A binder to the YhcG N-terminal domain-containing protein faces a mixed chemical problem. The site sets aromatic and aliphatic side chains beside arginines, hydroxyl groups and loop backbone, and any polar group that gives up its water on binding needs a new partner. Here a 66-residue helical minibinder is mutated against that surface. All structures are computer models, and every effect on binding is predicted from them rather than measured.

Target sequence: MATDVLGHRHPEAALLGELRELIAQARQHVAQTANSTLTLLYWRVGTRIQREVLQDGRADYGAQIVATVSRQLVREYGQGFGVRSLRRMIQFAEGFADEAVAATLARVRKSAPGGFGDA

Starting binder: SMTLPEQLNEAIEQTLAWEKRGGDLVDEEKAGNTSPEIRRQIEEAGNRYDAAMDRQPAVVAKLVAQ

This is the structural model for those sequences.
Amino acid sequence: MATDVLGHRHPEAALLGELRELIAQARQHVAQTANSTLTLLYWRVGTRIQREVLQDGRADYGAQIVATVSRQLVREYGQGFGVRSLRRMIQFAEGFADEAVAATLARVRKSAPGGFGDA
Amino acid sequence: SMTLPEQLNEAIEQTLAWEKRGGDLVDEEKAGNTSPEIRRQIEEAGNRYDAAMDRQPAVVAKLVAQ
């Protein structure tokens, strides 16, 4: 309980401080959880396109499929799926095994402050 | 100093922010504003977006190495 200079208790000040901390930590947890999920999404998009390209084996097919998919995804989800973005997601996928990325981002989500956990 | 999870969060937030900025500028250009200044702003937003996107795998690499 917070007290003033005369020793009187100001319970609303202590309550507000504790509530502010709870709110800040929960907001940070939500942001880190959502953002780590977006990073995983980008990796999974890159992986799926890379697999498609490798199954065909032609270089011109890879450029064609990226352009076609980008055109559709940009209409539905915006410029974050433009050709240059998809190529970066493919490059991202080339650098990492699936289990490493998924496990790493799961650890990031579980370590985010302000989560209420399973208990 | 920022933890690696905080760096990843920042990289994603910057990616989204520059995507929105670039998209808004492109929409403005399509609506009739074709000044040289808007073209420079679109190019800068694209460069900033690319940098933020590239930070994501860089931070993930550090997280994997832990």

Mutations are always in the binder. Each mutant is compared with the working design, the best so far, which is initially the starting sequence.

The first mutant combines Tyr49Leu and Met53Leu in the second helix. Tyr49 hydrogen-bonds to target Ser85, while Met53 lies against target Tyr42, Arg88 and Met89. The pair is predicted to weaken binding. No reliable bound arrangement emerges, so the lost hydroxyl and the branched shape of leucine are only possible causes.

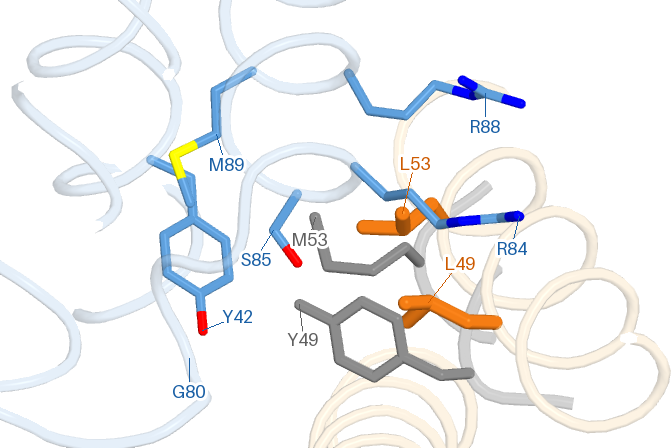
Tyr49Leu and Met53Leu near target Tyr42, Ser85, Arg88 and Met89, with old side chains gray, new ones orange and target residues blue. Here and below, any dashes link polar atoms that lie close in one sampled model; the discussion ignores those that don't recur across predictions.

Next come Tyr49His, Val60Phe and Val64Leu. Tyr49 meets target Ser85, Val60 target Phe92 and Phe96, and Val64 target Ala100 and Thr104. Predicted binding is essentially unchanged. Phe60 additionally reaches target Val101, Thr104 and Leu105, and Leu64 rests on target Phe96 and Ala100, but His49 only grazes the serine. Extra packing may offset the lost hydrogen bond.

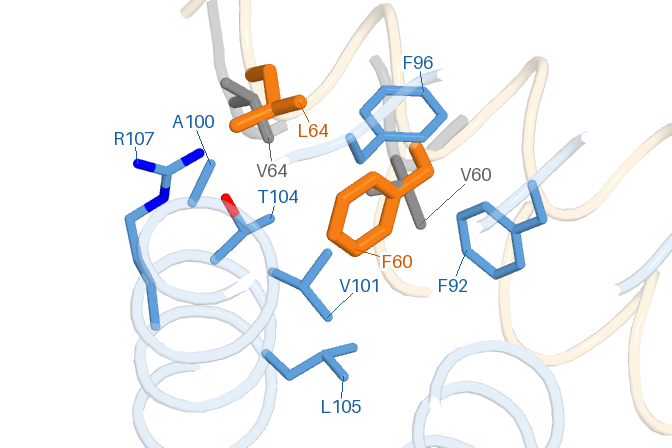
Val60Phe and Val64Leu near target Phe92, Phe96, Ala100 and Thr104.

Ile12Glu and Pro57Phe alter both helices. Ile12, in the first, contacts target Asn35, Leu38, Thr39 and Tyr42, while Pro57 touches target Phe92. Predicted binding is improved, and this becomes the working design. The binder shifts: Glu12 hydrogen-bonds to the backbone of target Ser36, Leu38 and Thr39 and to the Thr39 side chain, and Phe57 nestles among target Tyr42, Arg88, Met89 and Phe92. Binder Asn9, Glu19 and Tyr49 lose their original hydrogen bonds. Polar anchoring and aromatic burial could both contribute, but their shares cannot be separated here.

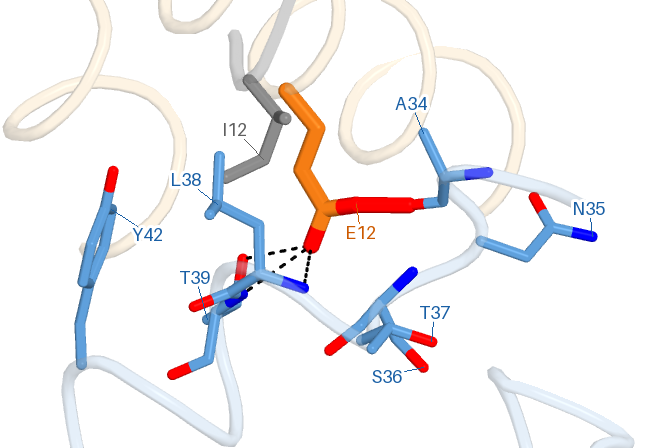
Ile12Glu near target Ser36, Leu38 and Thr39.

Tyr49Trp is then paired with Met53Gln. Tyr49 now hydrogen-bonds to target Tyr42 and the Gly80 backbone, and Met53 keeps its original neighbours. Predicted binding is greatly reduced, and the binder cannot be placed with confidence. The indole may be too bulky, or the amide too polar for the methionine's surroundings.

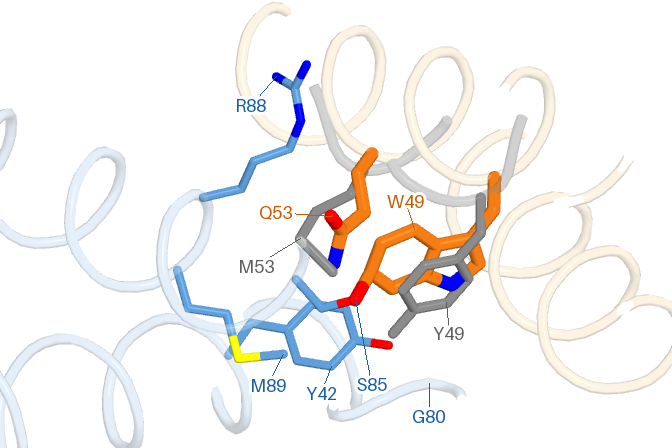
Tyr49Trp and Met53Gln near target Tyr42, Gly80 and Met89.

Asn9Phe replaces a first-helix residue that only brushes target Ala34 and Asn35. It is predicted to weaken binding. Phe9 contacts target Asn35, Val108 and Ala112, but binder Leu8 leaves target Thr39, and Glu12 loses its bond to the target Leu38 backbone. The ring seems to gain its contacts at its neighbours' expense.

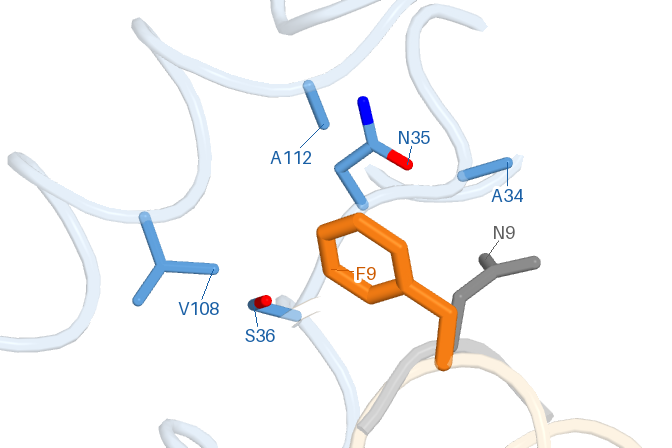
Asn9Phe near target Asn35, Val108 and Ala112.

Consider Thr15Ile, Leu16Ile and Phe57Leu together. Thr15 lies on target Leu38 and Tyr42, Leu16 on target Val30 and Leu38, and Phe57 in the patch around target Tyr42 and Phe92. Predicted binding falls sharply, with no dependable model of the complex. Leucine may fill the ring's space poorly, although either isoleucine could also be responsible.

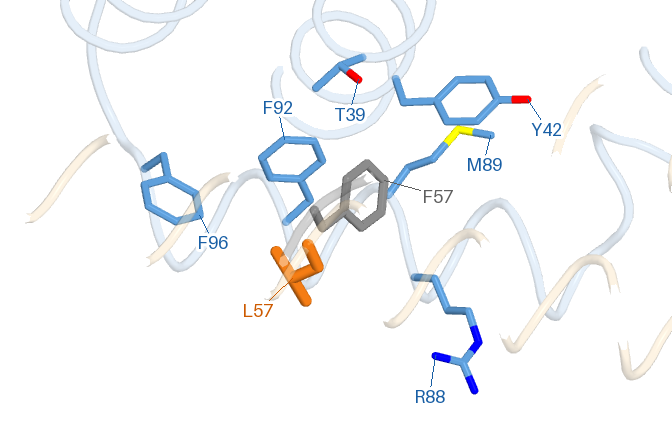
Phe57Leu near target Tyr42, Arg88, Met89 and Phe92.

Asn9Phe returns with Glu13Lys and Gly46Ala. Asn9 skims target Ala34 and Asn35, Glu13 has no steady partner, and Gly46 scarcely reaches target Arg84. Predicted binding stays about level. Phe9 packs as before, while Lys13 and Ala46 lightly touch target Ala34 and Arg84, respectively. They may compensate for Phe9, but the mutant is not retained.

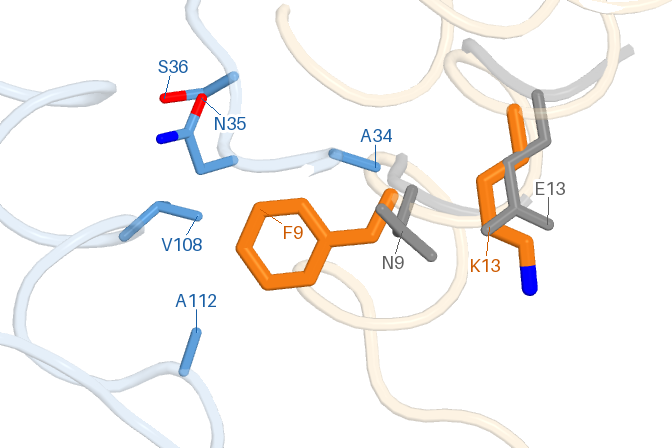
Asn9Phe and Glu13Lys near target Ala34, Asn35 and Val108.

Leu8Ser and Glu12Lys change a leucine resting on target Ser36 and Thr39 and the glutamate bonded to that same segment. They are predicted to weaken binding greatly, and the binder's position becomes uncertain. Lysine cannot accept hydrogen bonds from backbone NH groups, and serine offers little nonpolar surface; either could matter.

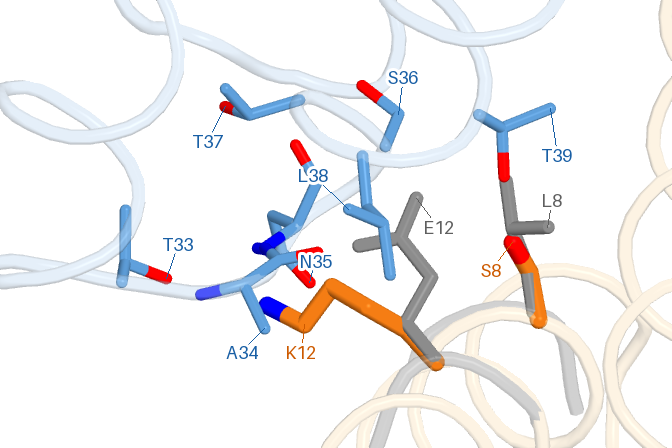
Leu8Ser and Glu12Lys, overlaid on the working design's pose, near target Ser36, Leu38 and Thr39.

Tyr49Arg exchanges the tyrosine bonded to target Tyr42 and Gly80. This mutation is predicted to strengthen binding and is carried forward. Arg49 keeps a bond to the target Gly80 backbone and adds one to target Ser85, which binder Met53 now touches too. A long, flexible hydrogen-bond donor probably spans loop and helix better than a rigid ring.

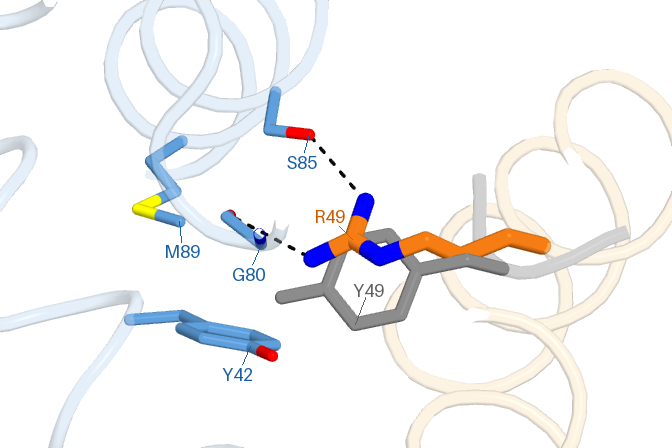
Tyr49Arg near target Tyr42, Gly80 and Ser85.

In the first helix, Thr15Tyr and Glu19Asn replace residues lying on target Leu38 and Tyr42 and on target Gly80, respectively. Predicted binding is much reduced. Both new side chains hydrogen-bond to the target Gly80 backbone, but position 15 leaves target Leu38, and Arg49 loses its bond to target Ser85. Crowding around the loop may cost more than the new bonds repay.

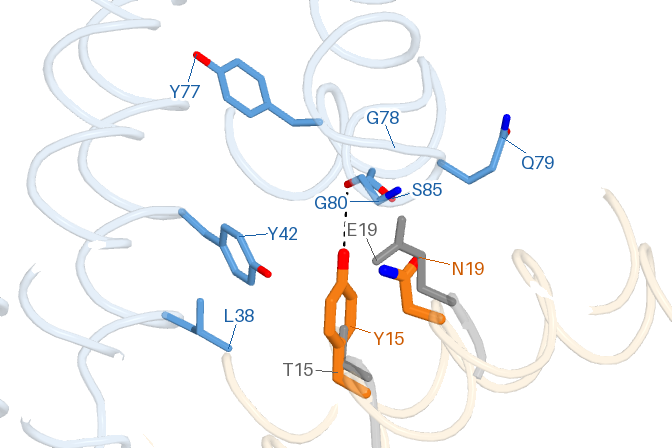
Thr15Tyr and Glu19Asn near target Leu38, Tyr42 and Gly80.

Asn47Asp puts a charge on a second-helix residue in marginal contact with target Arg84. Predicted binding hardly moves, and the working design stands. Asp47 forms a salt bridge with that arginine, perhaps gaining only enough to pay for displacing water.

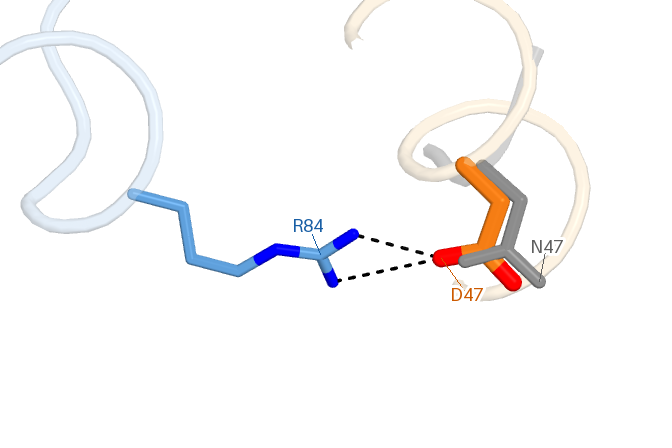
Asn47Asp near target Arg84.

The next mutant carries Arg49Ser and Asp54Glu. Arg49 links target Gly80 and Ser85, and Asp54 forms a salt bridge with target Arg88. A large loss of binding is predicted. Ser49 makes no lasting contact, and Glu54 touches the target arginine without the bridge. Serine appears too short, and conserving a charge need not conserve its geometry.

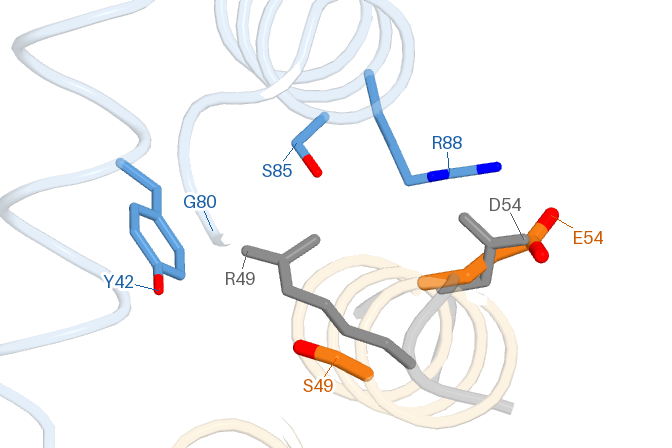
Arg49Ser and Asp54Glu near target Gly80, Ser85 and Arg88.

Glu12Thr accompanies Leu16Tyr. Glu12 currently bonds to target Ser36 and Thr39, and Leu16 leans on target Leu38. Predicted binding is about the same, so neither is kept. Thr12 merely contacts target Asn35, whereas Tyr16 retains the leucine contact and hydrogen-bonds to target Tyr42, possibly making up for the glutamate's lost bonds.

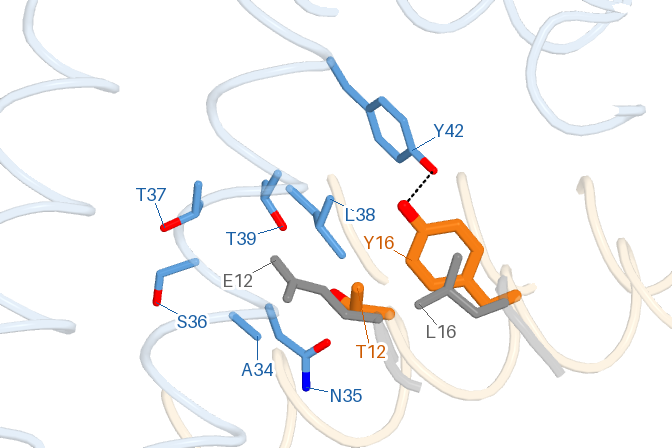
Glu12Thr and Leu16Tyr near target Asn35, Leu38 and Tyr42.

Leu8Met, Glu19Tyr and Gln56Glu follow. Leu8 touches target Ser36 and Thr39, Glu19 touches target Gly80, and Gln56 hydrogen-bonds to target Thr39 while lying against target Tyr42. Together they are predicted to weaken binding severely. Without a trustworthy bound structure the cause remains open; partly burying a charge at position 56 is one candidate.

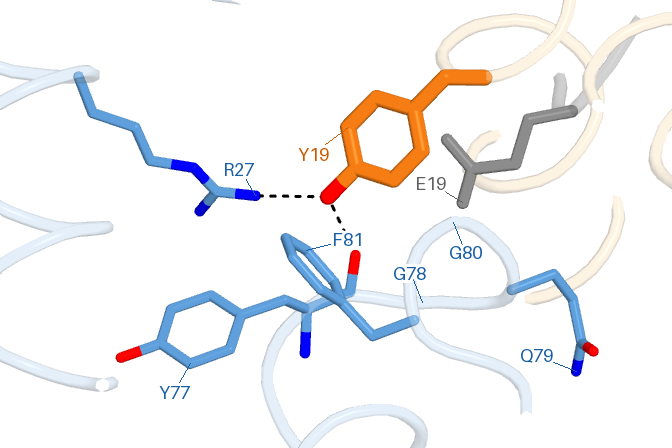
Glu19Tyr near target Tyr77, Gln79 and Gly80.

Another mutant joins Glu19Asn, Gly46Ala and Asn47Asp. Glu19 rests on target Gly80, Gly46 now lacks a steady contact, and Asn47 grazes target Arg84. Predicted binding is improved, and all three enter the working design. Asn19 stays on target Gly80, while Ala46 brushes target Arg84 and Asp47 forms a salt bridge with it. Binder Val26 gains contact with target Gln79, although Arg49 comes close to the like-charged target Arg84. Each mutation has appeared before in a mutant that brought no gain, so the benefit may depend on their combination.

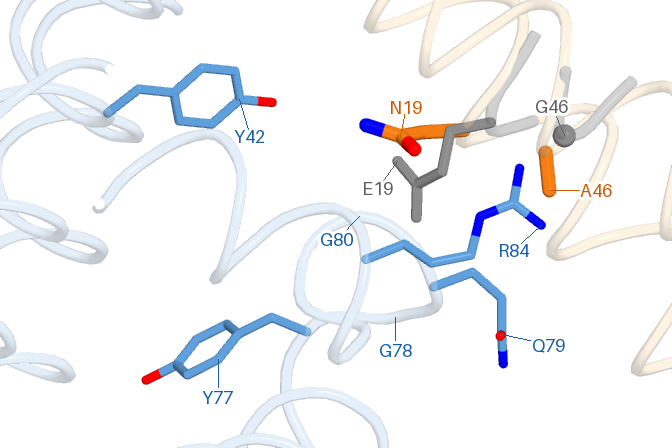
Glu19Asn and Gly46Ala near target Gln79, Gly80 and Arg84.

Arg49Gln, Asp54Thr and Phe57Ser run along the second helix. Arg49 now bonds to target Ser85 and the Gln79 backbone, Asp54 pairs with target Arg88, and Phe57 contacts target Tyr42, Arg88 and Phe92. Predicted binding drops steeply, leaving no convincing placement. Removing both charges and the ring plausibly undermines much of this face.

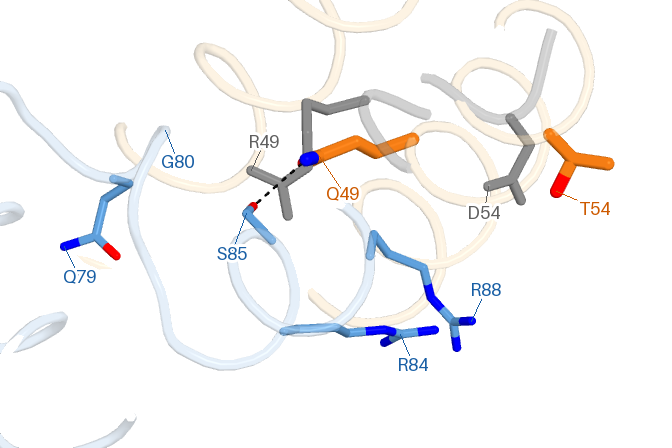
Arg49Gln and Asp54Thr near target Gln79, Ser85 and Arg88.

Glu12Ile, Phe57Lys and Leu63Met are made together. Glu12 bonds to target Leu38 and Thr39, Phe57 occupies its aromatic patch, and Leu63 covers target Thr104 and Val108. Predicted binding is far weaker, and no well-defined complex is available to show which change matters most.

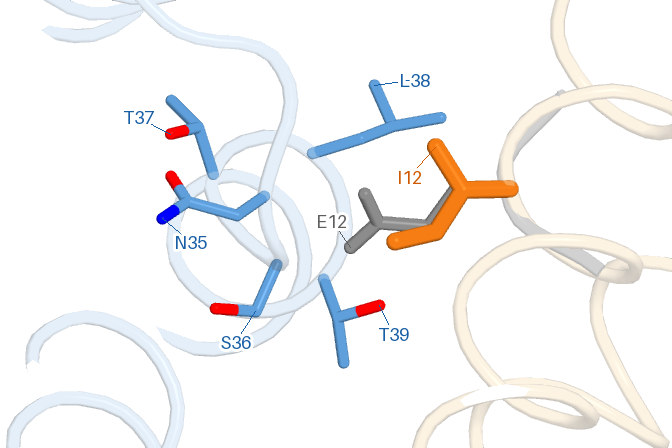
Glu12Ile, overlaid on the working design's pose, near target Ser36, Leu38 and Thr39.

Phe57Lys alone replaces the ring lying against target Tyr42, Arg88 and Phe92. It is predicted to weaken binding greatly. Of those partners, Lys57 keeps only Phe92. The binder shifts, and although Glu12 finds a salt bridge with target Arg109, the bonds to the target Leu38 and Gln79 backbone are lost. The ring probably seats the whole interface, and a cation may be unwelcome beside target Arg88.

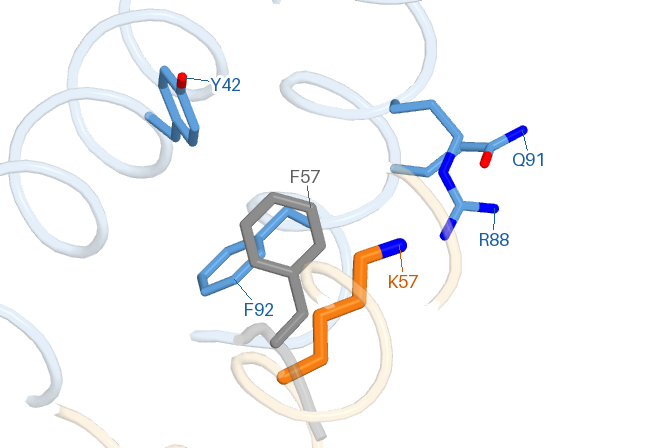
Phe57Lys near target Tyr42, Arg88 and Phe92.

The best design therefore carries Ile12Glu, Glu19Asn, Gly46Ala, Asn47Asp, Tyr49Arg and Pro57Phe. Its interface is modelled with confidence, and its predicted binding is far better than that of the starting binder.

Final binder: SMTLPEQLNEAEEQTLAWNKRGGDLVDEEKAGNTSPEIRRQIEEAADRRDAAMDRQFAVVAKLVAQ

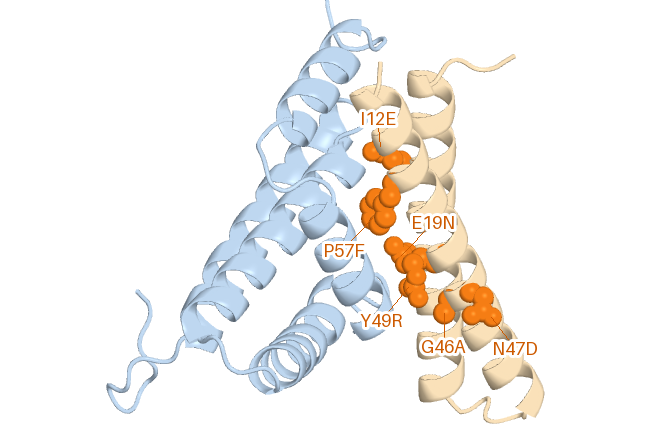
The final complex, with the target pale blue, the binder pale orange and side chains that differ from the start as orange spheres.

For this target, the predictions favor a nonpolar centre with well-placed polar groups around it. An aromatic ring at binder position 57, beside Met53, covers the patch formed by target Tyr42, Arg88, Met89 and Phe92. Hydrophobic residues at binder positions 60, 63 and 64 extend the contact toward target Phe96, Thr104 and Val108. A hydrogen-bond acceptor at binder position 12 suits the backbone around target Leu38 and Thr39, though threonine is tolerated there alongside Tyr16. Position 49 does best with a long donor, arginine, reaching target Ser85 and the nearby loop, while binder carboxylates at 43, 47, 50 and 54 complement target Arg84 and Arg88.

The predictions disfavor lysine at binder position 57 and phenylalanine introduced alone at 9. Less certainly, because the mutations come in groups, they disfavor smaller side chains at 49 or 57, replacement of Met53, a positive charge at 12 and added bulk at 15 or 19. A new contact appears worth little when it displaces those that already seat the binder.